Side-chain choices in a minibinder for a Bacillota AIG2-like protein

The surface this binder covers is built mostly from helices and loops, where tyrosine rings and small hydrophobic side chains lie among arginines and polar groups. It belongs to a gamma-glutamylcyclotransferase AIG2-like domain-containing protein from Bacillota. All structures and binding outcomes here are computed, not measured.

Target sequence: MQTKLYAAYGSNMNLSQMKKRCPKARVVGKGDLLGYKLTFRGTQSGVANVEVINNGKVPVVLWAITNECEKSLDRYEGFPTLYTKKLIEVETPVGTEKVMVYVMTRQYESKPALPNEYYFATISQGYQDNGIDIAFLQEALERCKAELEIK

Starting binder, 72 residues: MSEQEKNRERLNRIVKKAKEKGVDVDNEDKDLFLDQLSDFGPEGALELLVDILRKAPGGEDLTVEDFEEAIN

The binder meets the target through its second and third helices, with helix 2 lying across target Arg75 and Tyr76. Each step applies one or two mutations to the best design so far, and mutated residues always belong to the binder.

1. Ser38Trp/Asp51His changes both helices. Ser38, in helix 2, rests against target Tyr118 and makes a backbone hydrogen bond to target Asn116, while Asp51, in helix 3, grazes target Thr81. The pair is predicted to impair binding severely and is dropped. No reliable binding arrangement emerges, so contacts cannot show which mutation is responsible.

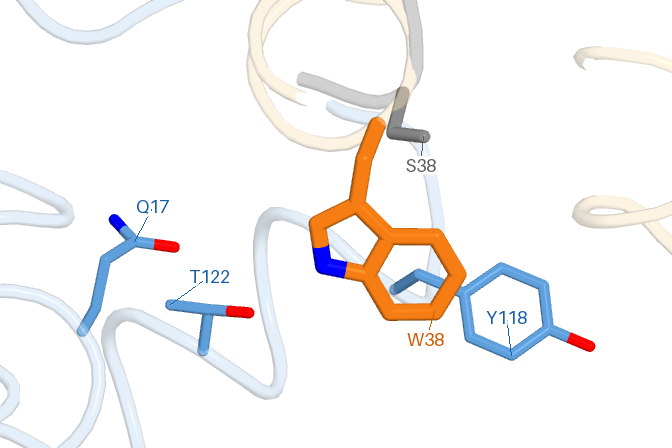
Ser38Trp beside target Gln17, Tyr118 and Thr122, with the old side chain gray, the new one orange and target residues blue. In every panel, a dashed line is a polar contact in that particular model; the discussion ignores those that don't recur across predictions.

2. Ser38Arg puts a long, charged side chain in place of the same serine beside target Tyr118. It is expected to improve binding and is carried forward. Arginine keeps the serine's contacts, and binder Glu47 now meets target Thr81, although binder Asp39 loses its hydrogen bond to target Gln17. The new positive charge also sits close to target Arg21, so the contacts do not readily explain the gain.

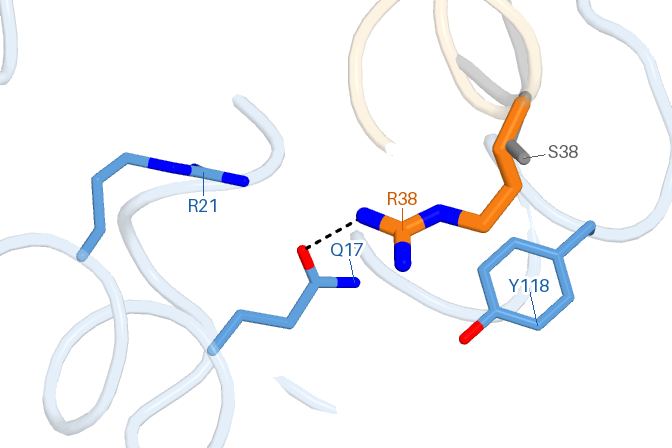
Ser38Arg with target Gln17, Arg21 and Tyr118.

3. Leu32Ile/Asp51Glu alters a helix 2 leucine lying against target Arg75 and Tyr76, and an aspartate that now hydrogen-bonds to target Thr81. In this mutant, predicted binding is greatly diminished, and neither change is kept. Ile32 touches only the arginine, and Glu51 finds no lasting partner. Moving a branch point or adding a methylene may spoil a fit even when the chemistry is conserved.

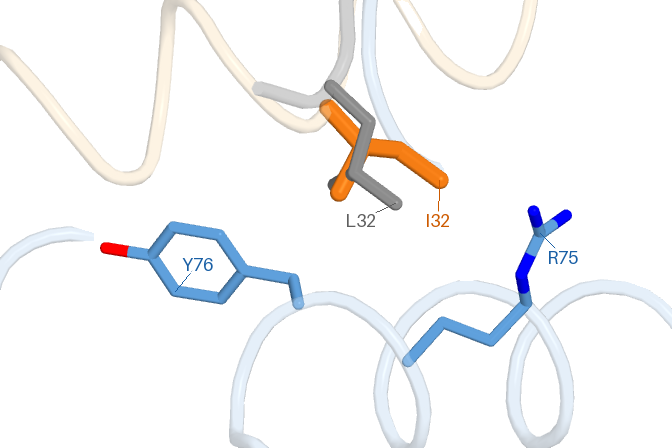
Leu32Ile with target Arg75 and Tyr76.

4. Arg38Tyr replaces the arginine that contacts target Asn116 and Tyr118 and lies near target Arg21. One would expect this variant to bind far more weakly than the best design so far, so arginine stays. Tyrosine retains the contacts and removes the charge repulsion, which leaves the loss unexplained. Its large, rigid ring may be awkward to accommodate.

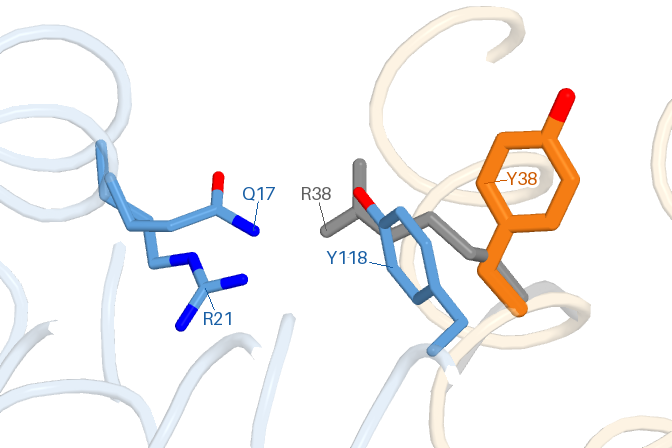
Arg38Tyr with target Gln17, Arg21 and Tyr118.

5. Arg38Asn/Leu49Ile changes that same arginine and a helix 3 leucine with no persistent target contact. Together they give an improved predicted affinity, and both are carried forward. Asn38 keeps the contacts with target Asn116 and Tyr118, while Ile49 stays off the interface. Binder Gln4 also reaches Tyr118, although binder Glu43 loses its hydrogen bond to target Gln44. Relief of repulsion from target Arg21 without added bulk is a plausible benefit, but Ile49 may contribute too.

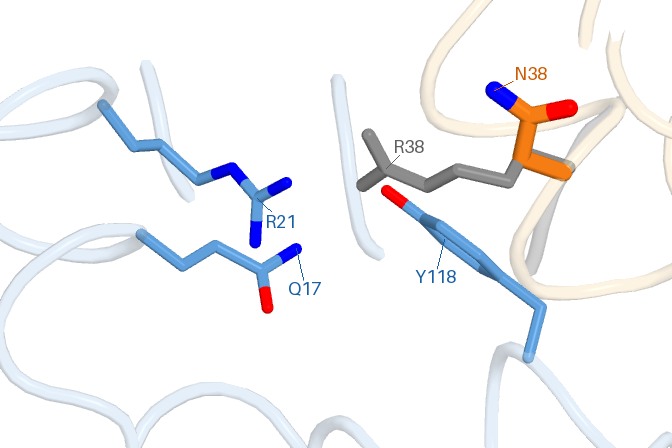
Arg38Asn with target Gln17, Arg21 and Tyr118.

6. Gln4Met/Phe40Asp replaces a helix 1 glutamine touching target Tyr118 and a helix 2 phenylalanine nestled against target Val47, Tyr76 and Leu82. The variant's computed affinity sinks far below that of the best design so far, and it is discarded. Met4 keeps the glutamine's contact, but Asp40 reaches only the valine. Putting a small, charged group on a hydrophobic patch is the likelier cause, though this step does not isolate it.

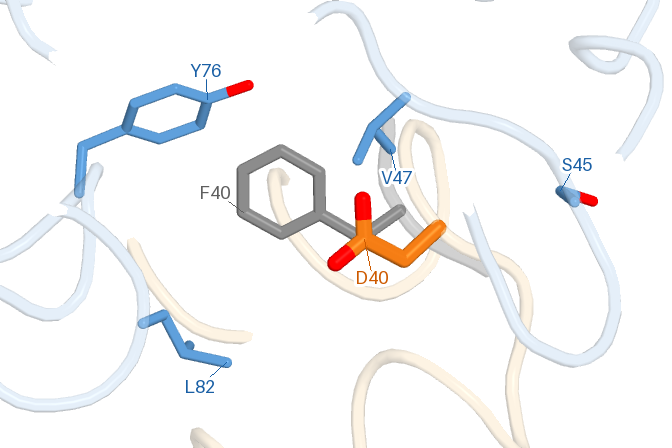
Phe40Asp with target Ser45, Val47, Tyr76 and Leu82.

7. Glu47Val removes a helix 3 carboxylate that hydrogen-bonds to target Tyr108. It is worth a look because predicted binding hardly moves; Glu47 stays. Valine only brushes target Thr81 and Tyr108, while binder Asp39 trades a backbone hydrogen bond to target Asn116 for a salt bridge to target Arg21. The glutamate's bond may be worth little, as is common when water competes for the same groups.

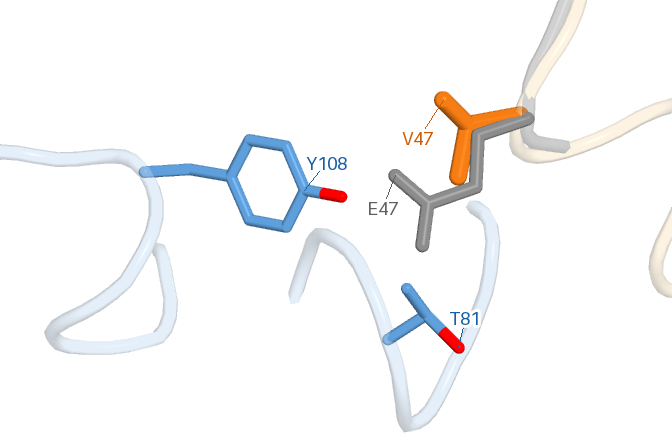
Glu47Val with target Thr81 and Tyr108.

8. Asn38Trp replaces the asparagine that contacts target Asn116 and Tyr118. It is expected to weaken binding greatly and is not kept. The backbone bond to Asn116 survives, but packing against Tyr118 disappears, and binder Asp35 loses contact with target Tyr76. Together with step 4, this suggests that the largest rings fit poorly here.

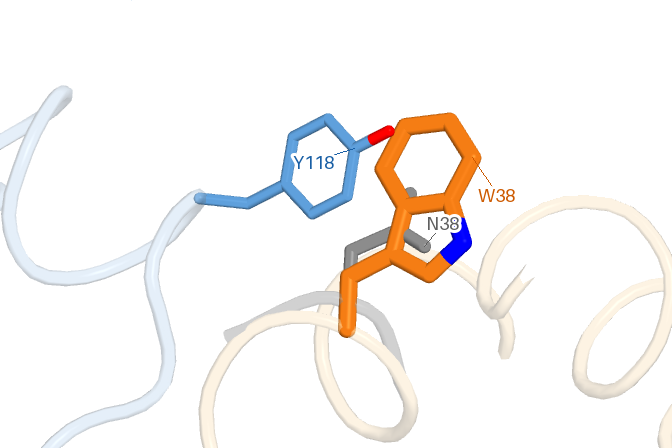
Asn38Trp with target Tyr118.

9. Asp39Pro/Leu48Ala changes a residue in each contacting helix. Asp39 hydrogen-bonds to target Gln17, Tyr76 and Asn116 and touches target Tyr119, while Leu48 covers target Gly78 and Leu82. The mutant's modelled binding is sharply diminished, and it is set aside. The binder shifts, bringing Pro39 to target Thr43 and Val47 and breaking the salt bridge from binder Asp35 to target Arg21. Ala48 retains only the Leu82 contact. Lost polar bonds, proline's strain on a helix and alanine's small size could all contribute.

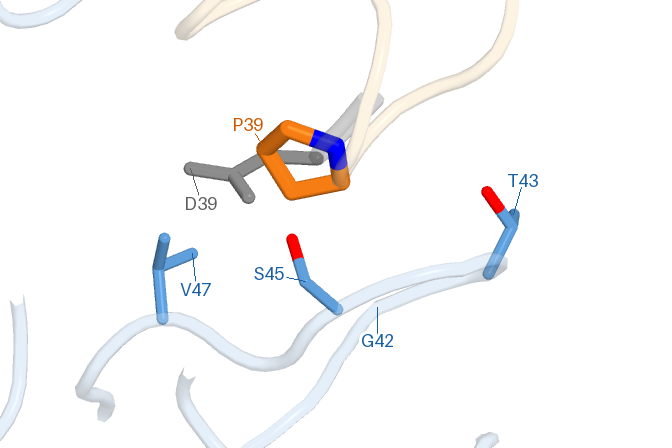
Asp39Pro with target Gly42, Thr43, Ser45 and Val47, the old binder laid onto the new pose.

10. Phe40Ser removes the ring that sits against target Val47, Tyr76 and Leu82. One would expect much weaker binding than with the best design so far, and Phe40 stays. The binder shifts, Ser40 makes a backbone-to-backbone hydrogen bond with target Ser45, and binder Asp29, Leu32 and Gln36 lose contacts with target Arg75. This single mutation suggests that the ring holds helix 2 in position on the target.

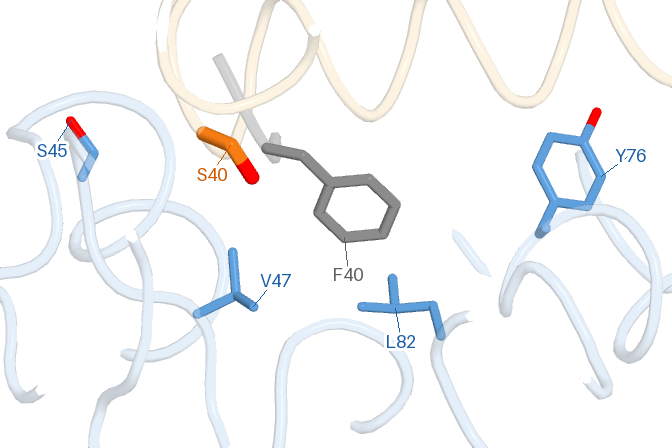
Phe40Ser with target Ser45, Val47, Tyr76 and Leu82.

11. Glu47Arg/Ile52Leu reverses the charge on the partner of target Tyr108 and reshapes a helix 3 residue that skims target Arg75. Introduced into the binder, the pair roughly conserves predicted affinity and is not adopted. Arg47 scarcely reaches the tyrosine, while Leu52 settles against Arg75. Either both changes matter little or they offset each other.

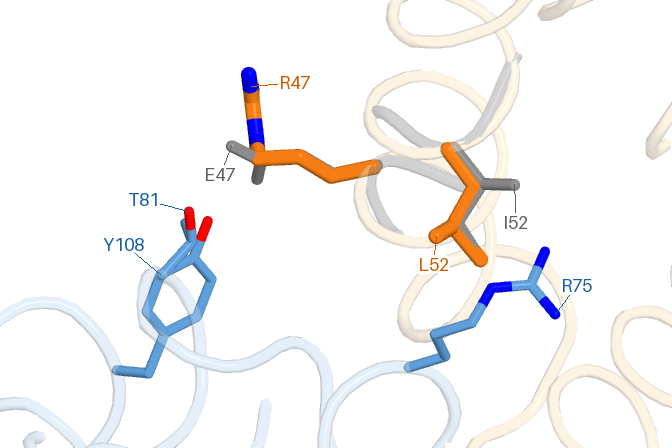
Glu47Arg/Ile52Leu with target Arg75, Thr81 and Tyr108.

12. Asp29His/Asp39Arg replaces two helix 2 aspartates, the first salt-bridged to target Arg75 and the second bonded to target Gln17, Tyr76 and Asn116. Predicted affinity falls far below that of the best design so far, so both aspartates remain. His29 has no stable target contact. Arg39 hydrogen-bonds to target Tyr76 and Tyr83 and pairs with target Glu77, but binder Phe40 loses Tyr76 and binder Leu48 loses target Gly78. The new bonds apparently cannot repay the lost salt bridge and disturbed packing.

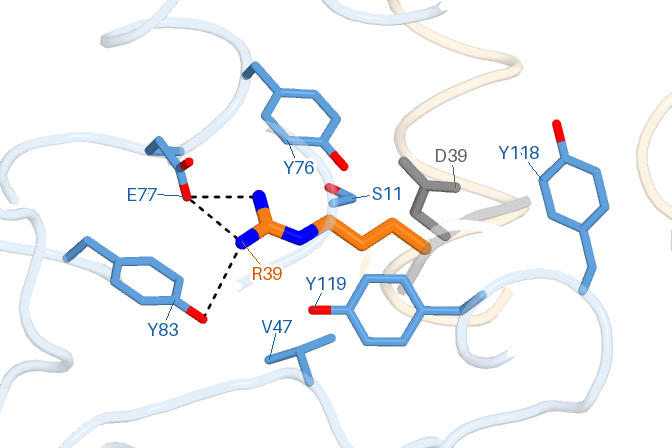
Asp39Arg with target Tyr76, Glu77, Tyr83 and Tyr119.

13. Asp39Asn/Gly44Ile neutralizes the aspartate bonded to target Gln17, Tyr76 and Asn116, and adds a side chain at a helix 3 glycine with no steady partner. The pair is predicted to improve binding, and both mutations are carried forward. Asn39 keeps the hydrogen bonds to Gln17 and Tyr76, Ile44 lies against target Leu82 and Tyr108, and binder Glu43 gains bonds to target Thr43 and Gln44. Covering more hydrophobic surface while keeping those polar bonds may explain the gain, though neither mutation is tested alone.

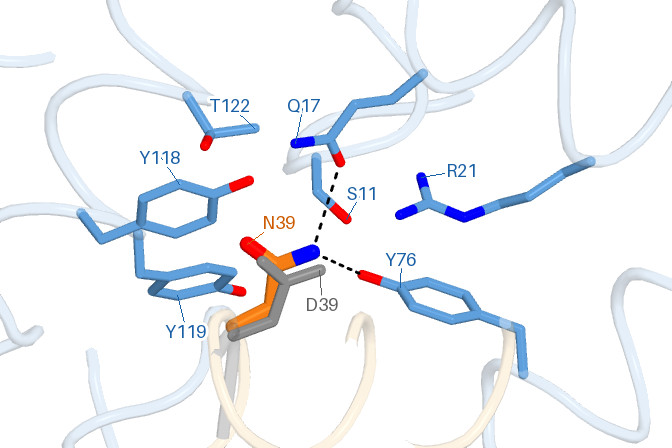
Asp39Asn with target Gln17, Arg21, Tyr76 and Tyr119.

14. Asn39Val/Ile44Glu exchanges the character of those positions, the first bonded to target Gln17 and Tyr76 and the second resting on target Leu82 and Tyr108. It is expected to weaken binding greatly and is dropped. Val39 touches target Tyr76 and Tyr119, but its side chain cannot hydrogen-bond. Glu44 gives up the hydrophobic contacts and bonds to target Thr43. Either loss could account for the result.

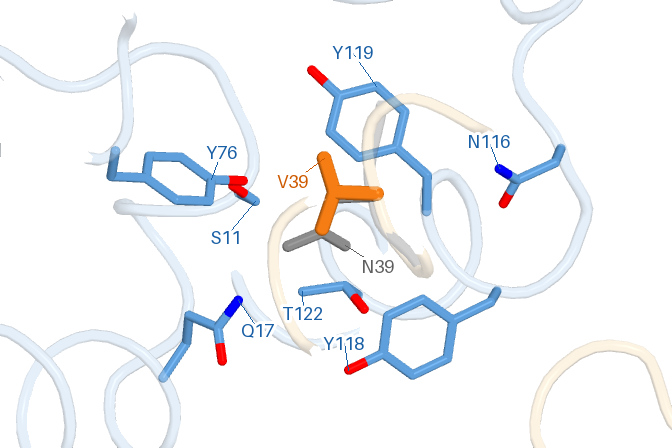
Asn39Val with target Gln17, Tyr76 and Tyr119.

15. Gln36Glu/Gly41Thr changes a helix 2 glutamine bonded to the backbone of target Arg75 and Tyr76, and a loop glycine lightly touching target Ser45 and Asn116. In this mutant, computed binding is severely diminished, and neither change stays. With no dependable model of the complex, any reason is tentative. Glutamate cannot donate hydrogen bonds to backbone carbonyls as glutamine can, and threonine may restrict the loop.

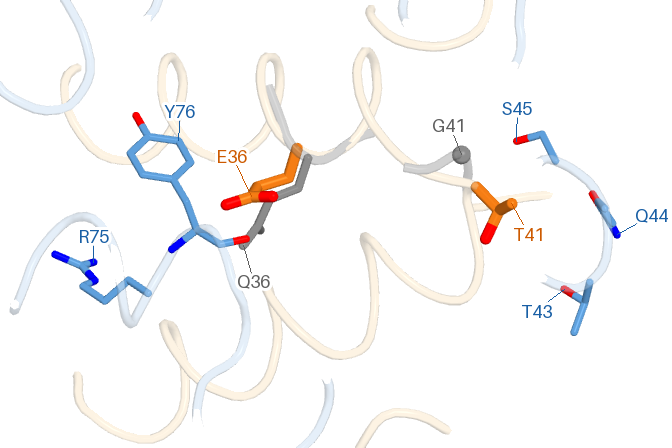
Gln36Glu/Gly41Thr with target Thr43, Gln44, Ser45, Arg75 and Tyr76.

16. Asn38His/Glu47Lys alters the asparagine contacting target Asn116 and Tyr118 and the glutamate bonded to target Tyr108. One would expect it to bind about as tightly as the best design so far, which is retained. His38 preserves the asparagine's contacts, Lys47 only grazes target Gln107 and Tyr108, and binder Glu43 lets go of target Gln44. Position 38 seems to accept a smaller polar ring, and position 47 again appears tolerant.

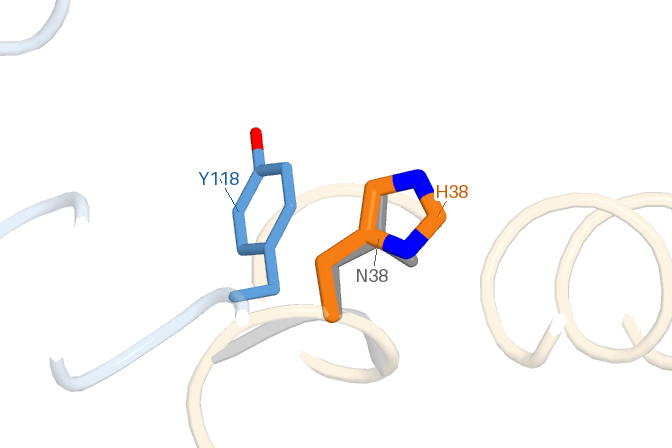
Asn38His with target Tyr118.

17. Leu48Lys/Asp51Leu replaces the leucine over target Gly78 and Leu82 and the aspartate bonded to target Thr81. The pair gives a reduced predicted affinity and is not kept. Lys48 still touches Leu82 and bonds to the backbone of target Glu77, while Leu51 covers Gly78 and Thr81. Binder Phe40 and Ile44 both lose contact with Leu82, however, which may outweigh the additions.

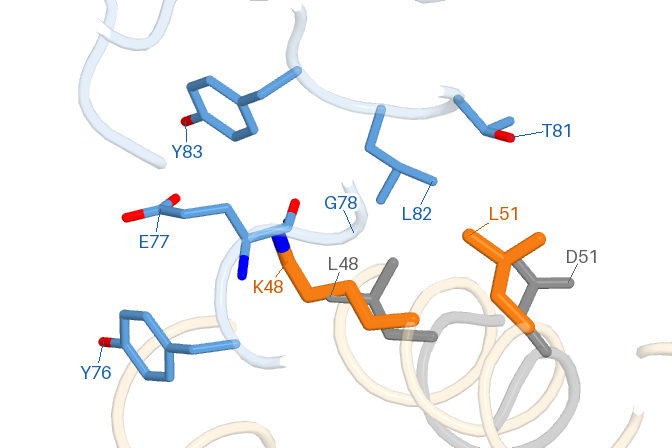
Leu48Lys/Asp51Leu with target Glu77, Gly78, Thr81 and Leu82.

18. Leu32His/Phe40Tyr adds polarity to the leucine on target Arg75 and Tyr76 and to the ring on target Val47, Tyr76 and Leu82. The variant's predicted affinity sinks far below that of the best design so far, and it is discarded. His32 loses the arginine contact, while Tyr40 keeps its packing and hydrogen-bonds to target Glu77 and the Tyr76 backbone. The contacts hardly explain so large a loss, though stripping water from the new polar groups may be costly.

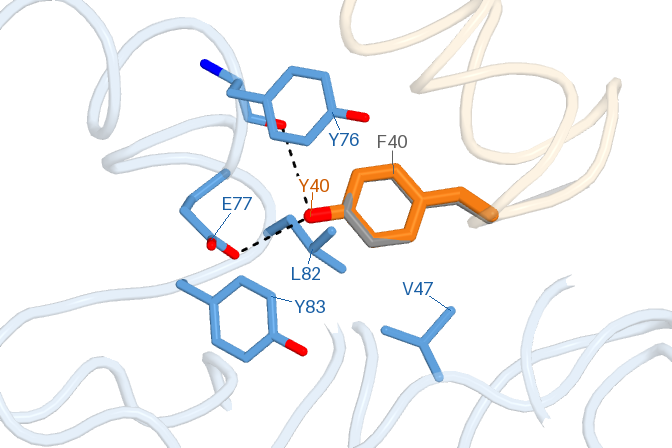
Phe40Tyr with target Val47, Tyr76, Glu77, Leu82 and Tyr83.

The best design overall comes from step 13. It differs from the start by Ser38Asn/Asp39Asn/Gly44Ile/Leu49Ile and is predicted to bind far better, with a confidently modelled interface.

Final binder: MSEQEKNRERLNRIVKKAKEKGVDVDNEDKDLFLDQLNNFGPEIALELIVDILRKAPGGEDLTVEDFEEAIN

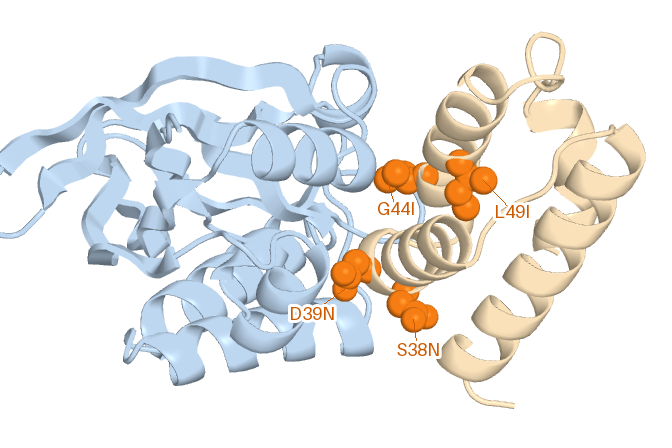
The whole final complex, with the target pale blue, the binder pale orange and side chains that differ from the start as orange spheres.

The predictions favor a binder that covers target Val47, Tyr76 and Leu82 with hydrophobic side chains. Binder Phe40 has the clearest support, flanked by Leu32, Ile44 and Leu48, whose evidence comes from paired mutations. Around them, the favored binder places Gln36 against the backbone of target Arg75 and Tyr76, and a short hydrogen-bonding residue such as Asn39 beside target Gln17. It also keeps Asp29, Asp35 and Asp51 opposite target Arg75, Arg21 and Thr81, respectively. Binder position 38 suits asparagine and appears to tolerate histidine, while position 47 accepts varied chemistry.

The predictions disfavor tyrosine or tryptophan at binder position 38 and small polar residues at 40. With less certainty, because the mutations come in pairs, they also argue against proline, valine or arginine at 39, isoleucine or histidine at 32, and charged side chains at 36, 44 or 48.